A nanobody against a charged face of a cupin

The target, a cupin from unclassified Betaproteobacteria, presented a surface crowded with glutamates, aspartates and arginines, broken by a few prolines and aromatic rings. A binder had to pair with both signs of charge at close quarters and repay the cost of stripping water from polar groups. All structures and outcomes here were computed, and no affinity was measured.

Target sequence: MPNHFSFDEPAPLPEIDFPRPDRLISGNPQRTTWNRYEREGVFAGEWACEVGAWRIEFGPHMHEYFQVISGRCRVTDDNGVTKEYGPGDSFVGGPGLAGTFEVIEPILKRYMIVDRPV

Starting nanobody: QVQLQESGGGLVQAGGSLRLSCTASGRTLRNYAIGWFRQAPGKDREFVAAIKWFSGSTDNAGSVKGRFTISRDNAKNTVYLQMNSLKPEDTAVYYCAAERSYSSSFDGYKPYWGQGTQVTVSS

Folding the sequences together gives this model.
């Protein structure tokens, strides 16, 4: 894997999944992932999702940054803090984040995820 | 592609223990979460437990918390599910599954499933 690259390079084959049924809140949104980088618990790529909502729970070592390219989502944590993200907005979530991820309008986001032991 | 092979199922008396194994091949597991689902007759497949390979983070369904422990052995490319204090309601086919660990927790259906191993808990 090269030490640097552009998202202008050809996209990898997508991986498709759906929220786990016991976490699903609404819809049954297809999620599409184009993961462009993976090294020792570090991941970067693009992700698209249909309208829907499901429960999220970050482990003790997980961090995520994303920027919304198109569409809209909302994150509500278990303390009731709610924030919405539309095109150009950035999100950071850290270890222990628990709550709801909701896709309000079909979304495309660019992400970096770090999930490494301390 | 990840290929998964389960073993360790069988018949056990209530209160007993079993250890399931899931051995993976075909790709490095460092960027994967490996987990277990189960399906009892006439019921939907349900999440049991998972471990992210690189970080070691684990997640357990509430119904098995405190009784089942998931672990991994890097040298053997193997994930174990230690099932203690087994109850008749734990009777099911247990499936090993894998997913890329870039999603937040073990939160999606997997493209890679094992063939399943039967666990039967008699009263």

Residues are numbered sequentially along each chain, without an antibody scheme. Each trial was made on the best design so far, called the parent, and every swap was in the binder.

Trial 1 combined Ser55Tyr in CDR2 with Asp107Gln in CDR3, and the pair appeared to compromise predicted binding. Ser55 had hydrogen-bonded to target Asp115, while Asp107 had made a salt bridge with target Arg31 and a backbone hydrogen bond with Arg20. The variant could not be placed reliably, and the two effects could not be separated.

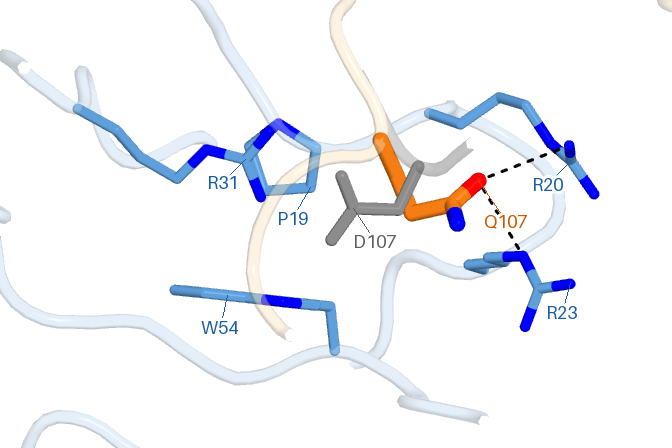
Asp107Gln near target Arg20, Arg23 and Arg31, with the old side chain gray, the new one orange and target residues blue. In every panel, a dashed line is a polar contact in that particular model; the description keeps to bonds found in a majority of the models.

In trial 2, with Ser105Lys in CDR3, the modelled association seemed to hold, and the parent was kept. The serine had only grazed target Arg23, and the lysine only grazed Arg20, so little was lost or gained.

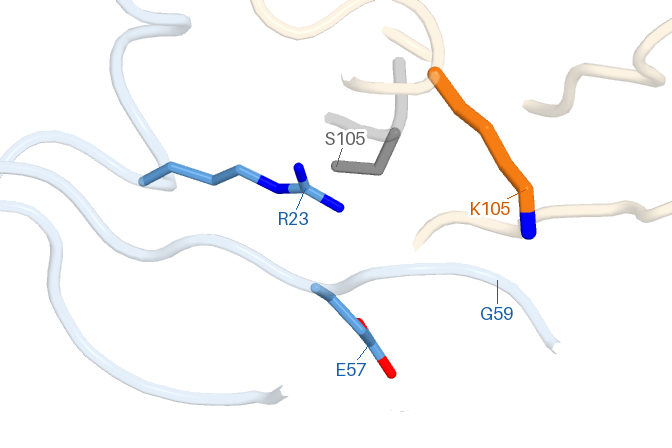
Ser105Lys with target Arg23, Glu57 and Gly59.

With Asp107Asn in place in trial 3, the target was predicted to be engaged far better, and this variant became the parent. Residue 107 gave up its bonds to target Arg31 and Arg20. It now lay against Phe18, paired backbones with it and hydrogen-bonded to the backbone of Pro19. An amide can donate a hydrogen bond where a carboxylate cannot, which probably let CDR3 settle differently along the target chain.

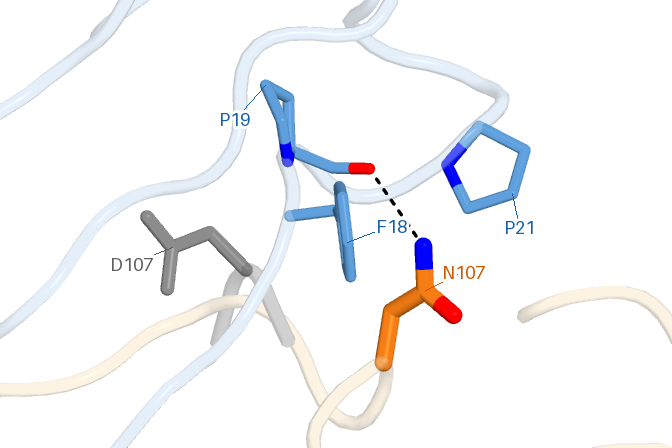
Asp107Asn with target Phe18, Pro19 and Pro21, the old binder laid onto the new pose.

In trial 4, the computed interaction of the CDR3 variant Ser101Leu lost much strength against the parent. Leucine rested on target Phe43, which serine had scarcely reached, so the local contacts did not explain the loss. Binder Phe106 also regained its original backbone bond to target Arg20, perhaps a sign that the loop had been displaced.

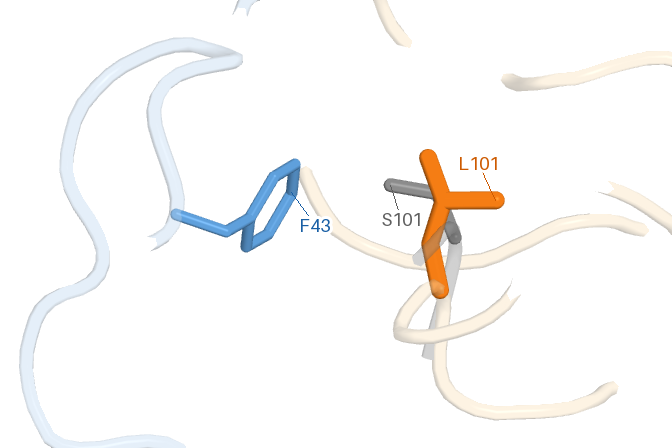
Ser101Leu beside target Phe43.

Trial 5 made Ser55Arg, which was expected to bind far more weakly than the parent. Serine had fitted against target His61 and Asp115, hydrogen-bonding to the latter. Arginine might have paired with that acid, but no dependable complex emerged, suggesting too little room.

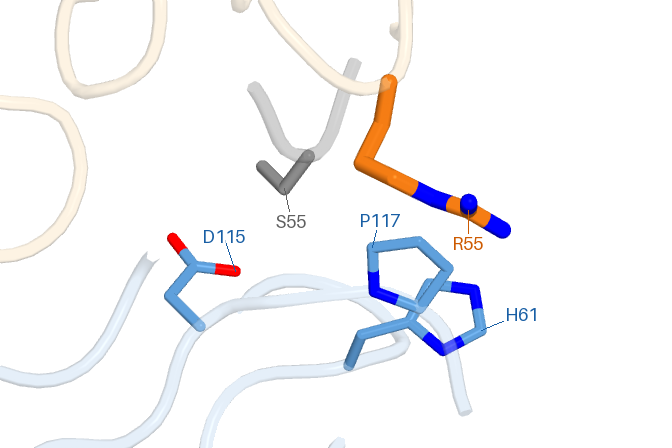
Ser55Arg with target His61, Asp115 and Pro117.

Trial 6 joined Asn31Lys in CDR1 to Tyr102Trp in CDR3, and the pair appeared neutral for predicted binding, leaving the parent in place. Lys31 still touched target Glu38 but lost the hydrogen bond to it. Trp102 kept contact with target Thr33 and Phe43, lost Asn35, and leaned on Glu15 where tyrosine had hydrogen-bonded. Either those bonds were dispensable or other effects offset their loss.

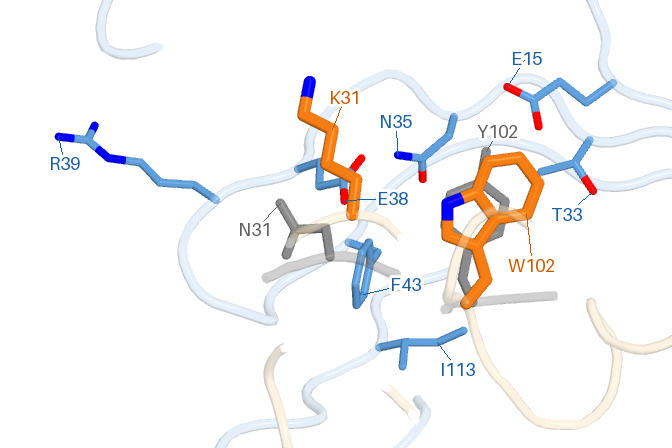
Tyr102Trp and Asn31Lys with target Glu15, Thr33, Glu38 and Phe43.

In trial 7, with Ser55Lys, the modelled association seemed to deteriorate sharply. No trustworthy arrangement replaced the serine's hydrogen bond to target Asp115. As with arginine, a complementary charge apparently could not make up for a long side chain here.

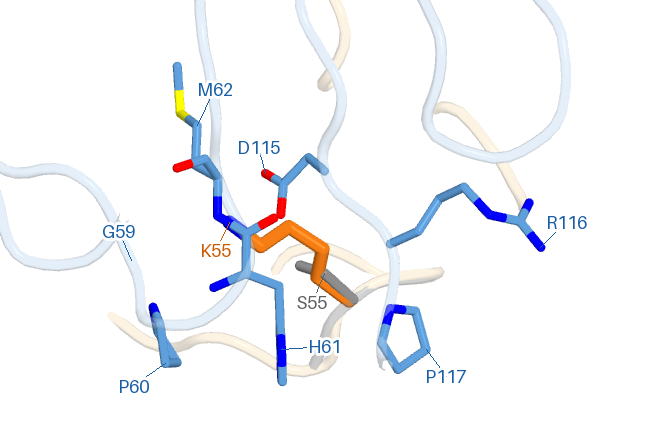
Ser55Lys laid onto the earlier pose, with target His61, Met62 and Asp115.

With Arg30Asn in CDR1 and Lys52Tyr in CDR2 in trial 8, the target was predicted to be engaged worse than by the parent. Arg30 had formed a salt bridge with target Glu40, and Lys52 another with Asp115. Neither neutral replacement kept a lasting contact, though the cost could not be divided between them.

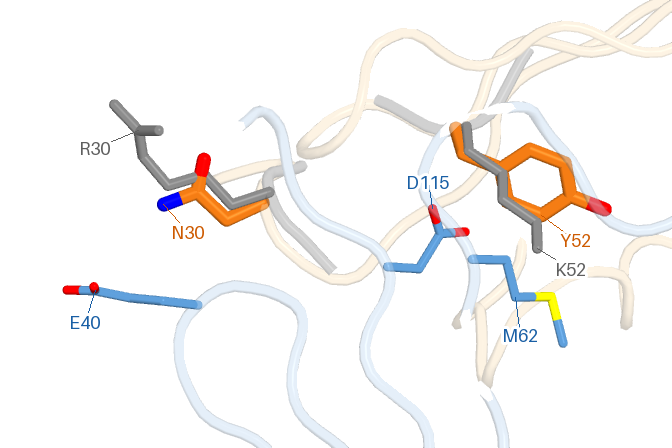
Lys52Tyr and Arg30Asn with target Glu40, Met62 and Asp115.

In trial 9, the computed interaction of the Tyr102Gly and Asn107Asp variant lost a great deal of strength. Glycine removed the ring that had covered target Thr33, Asn35 and Phe43, and aspartate removed the amide beside Pro19. The binding mode became uncertain. Since the reversion undid the gain of trial 3, the glycine's own cost remained unknown.

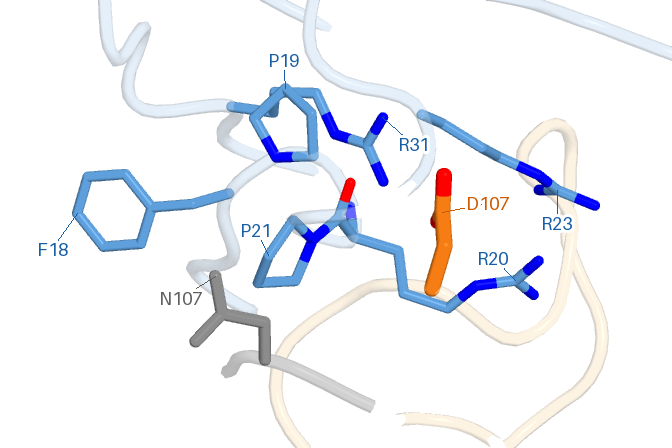
Asn107Asp laid onto the earlier pose, with target Phe18, Pro19, Arg20 and Arg31.

Trial 10 made Arg100Asn in CDR3, which was expected to bind much more weakly than the parent. Arginine had formed salt bridges with both target Glu15 and Glu38. The short, neutral asparagine gave no reliable complex, suggesting that these acids needed a partner with both reach and positive charge.

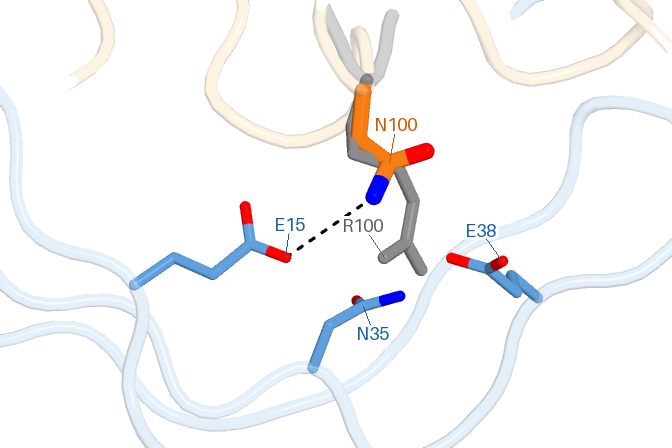
Arg100Asn with target Glu15, Asn35 and Glu38.

Trial 11 paired Phe54Ile in CDR2 with Arg100Phe, which together appeared to compromise predicted binding severely. Phe54 had lain against target Glu40, Arg116 and Pro117, and the variant had no well-defined placement. Losing Arg100 had already been very costly alone, so this said little about isoleucine.

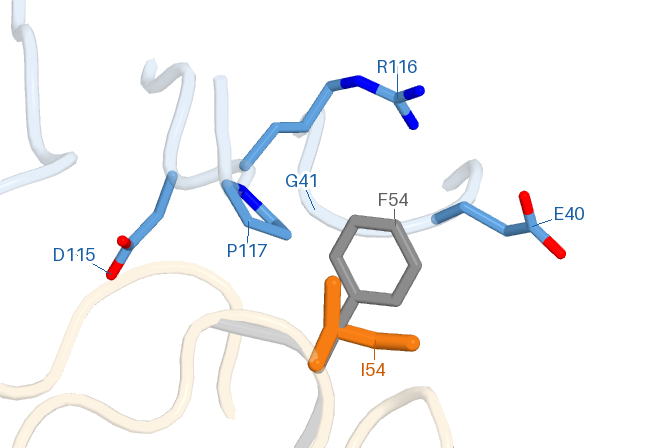
Phe54Ile laid onto the earlier pose, with target Glu40, Arg116 and Pro117.

In trial 12, with Phe54Tyr and the CDR3 swap Ser103Ile, the modelled association seemed to improve greatly, and both were carried forward. Tyr54 kept the ring's contacts and added target Gly41. Ile103 traded a hydrogen bond to target Asp17 for packing against Glu15 and Asp17, while binder Arg30 lost its salt bridge to Glu40. Fuller surface coverage may have helped, but neither swap was tested alone.

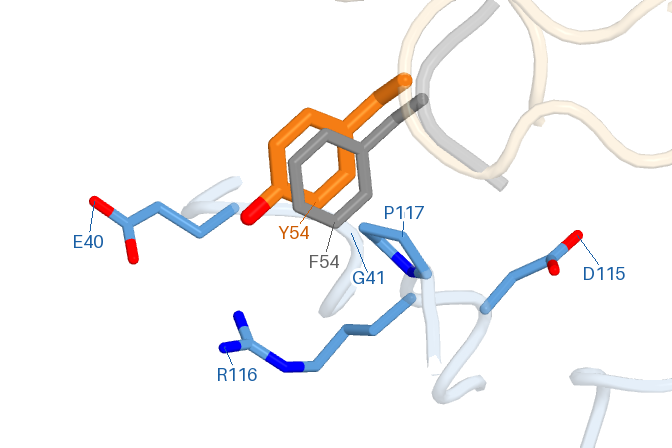
Phe54Tyr with target Glu40, Gly41, Arg116 and Pro117.

With Lys52Arg in place in trial 13, the target was predicted to be engaged far worse than by the parent. The swap preserved the charge that had paired with target Asp115, yet gave no credible complex. The broad guanidinium group presumably did not fit where lysine's compact tip had.

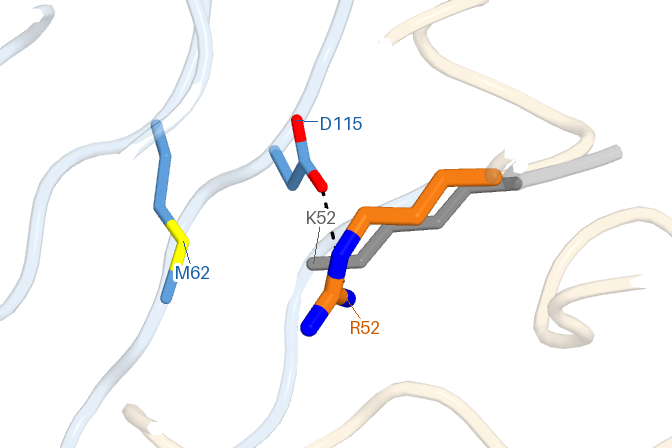
Lys52Arg with target Met62 and Asp115.

In trial 14, the computed interaction of the Ser105Glu variant lost strength against the parent. Ser105 by now hydrogen-bonded to target Asp17 and the Phe18 backbone. Glutamate instead contacted target Arg20 and Arg23 and formed a salt bridge with Arg31. New hydrogen bonds appeared elsewhere, but binder Asn107 lost its hold on Phe18, and Ile103 left Asp17. The charge seemed to pull CDR3 out of a more favorable position.

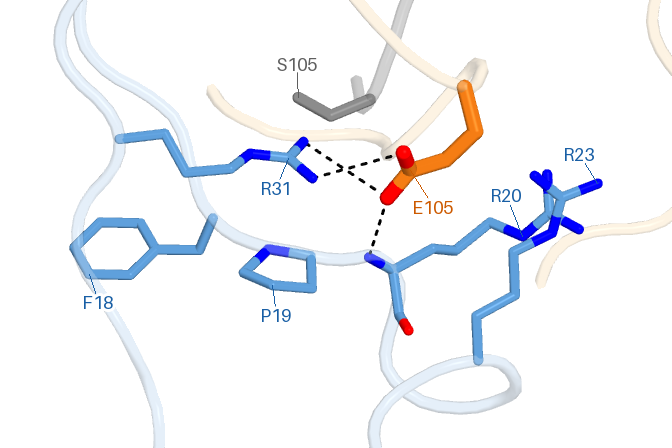
Ser105Glu with target Phe18, Arg20, Arg23 and Arg31, the old binder laid onto the new pose.

Trial 15 made Tyr109Arg in CDR3, which was expected to bind far more weakly than the parent. Tyrosine had rested on target Ile16 and paired backbones with it, whereas arginine lay against Phe18. The binder's Arg30 and Tyr54 gained bonds to target Glu40, but Ser105 lost its bond to Asp17 and Asn107 its bond to Pro19. Loosening CDR3 probably outweighed the gains.

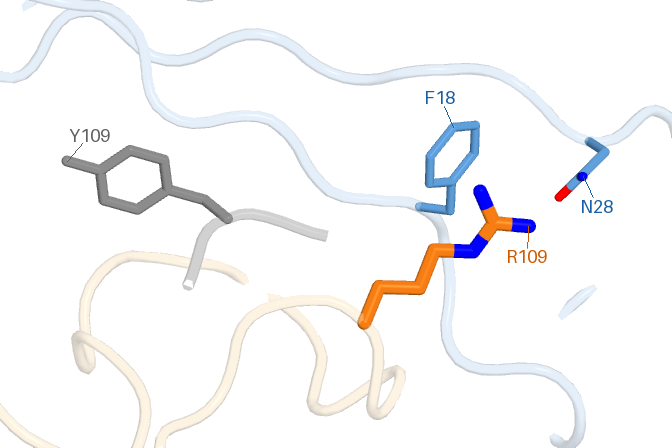
Tyr109Arg with target Phe18 and Asn28, the old binder laid onto the new pose.

Trial 16 made Asp59Tyr in CDR2, which appeared to compromise predicted binding badly. Although close to the like charge of target Glu57, the aspartate had formed salt bridges with Arg20 and Arg23. Tyrosine left the complex poorly defined, suggesting that those bridges mattered more than the repulsion, though its bulk may also have interfered.

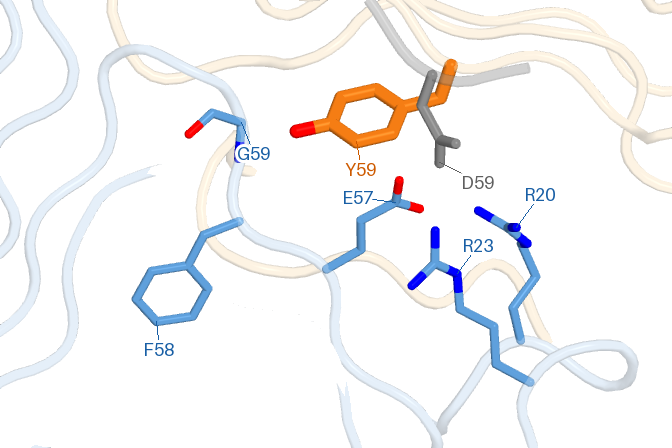
Asp59Tyr with target Arg20, Arg23 and Glu57.

In trial 17, with Tyr109Asp, the modelled association seemed to improve, and the variant became the parent. Aspartate gave up the packing on target Ile16 but kept the backbone bond. Elsewhere, binder Arg30 recovered its salt bridge to Glu40, Tyr54 hydrogen-bonded to Arg116, and Lys110 met Glu15. Taken with the arginine result, this suggested that backbone pairing mattered more than the ring, though the source of the gain was unclear.

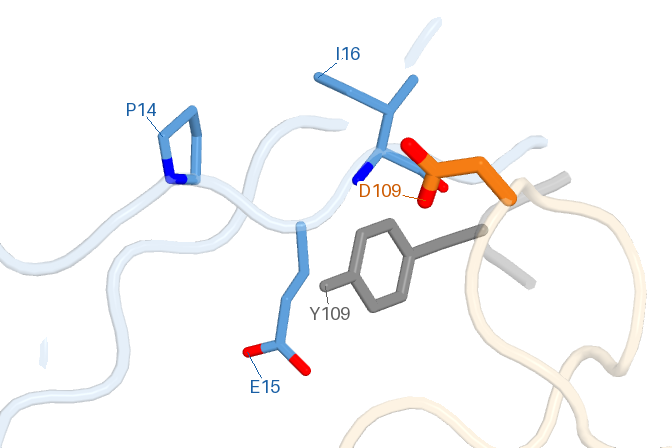
Tyr109Asp with target Pro14, Glu15 and Ile16.

With Lys52Gly and Asp109Thr in place in trial 18, the target was predicted to be engaged far worse than by the parent. Glycine removed the salt bridge to target Asp115, and without a reliable model the backbone bond from 109 to Ile16 could not be assessed. Earlier results made the missing lysine a likely cause, but threonine was never isolated.

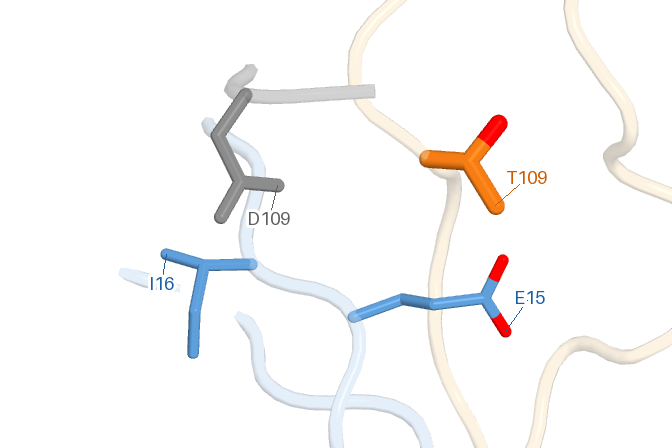
Asp109Thr laid onto the earlier pose, with target Glu15 and Ile16.

The best design came from trial 17 and carried Phe54Tyr, Ser103Ile, Asp107Asn and Tyr109Asp. It was predicted to bind far better than the starting nanobody, with a confidently modelled interface.

Best design: QVQLQESGGGLVQAGGSLRLSCTASGRTLRNYAIGWFRQAPGKDREFVAAIKWYSGSTDNAGSVKGRFTISRDNAKNTVYLQMNSLKPEDTAVYYCAAERSYISSFNGDKPYWGQGTQVTVSS

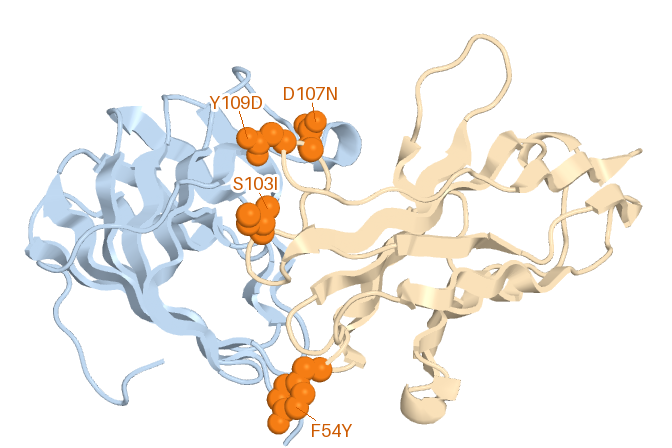
The final complex, target pale blue and binder pale orange, with side chains that differ from the start as orange spheres.

The predictions favored a CDR3 lying along the target from Glu15 to Pro19, with Asn107 and Asp109 pairing backbones with Phe18 and Ile16, and Ser105 bonding to Asp17. They also favored well-placed charges on the binder: Lys52 for target Asp115, Arg100 for Glu38, and Asp59 for Arg20 and Arg23. Binder position 55 suited a small hydrogen-bonding residue, and 102 accepted either tyrosine or, alongside Lys31, tryptophan over target Thr33 and Phe43. Tyr54 and Ile103 were favored as a pair.

The models argued against long side chains at binder position 55, leucine at 101, arginine at 52 or 109, acids at 105 or 107, and removing the charge at 59 or 100. On this target they favored preserving the existing fit of CDR2 and the backbone pairing of CDR3 over adding a charge merely because an opposite one lay nearby.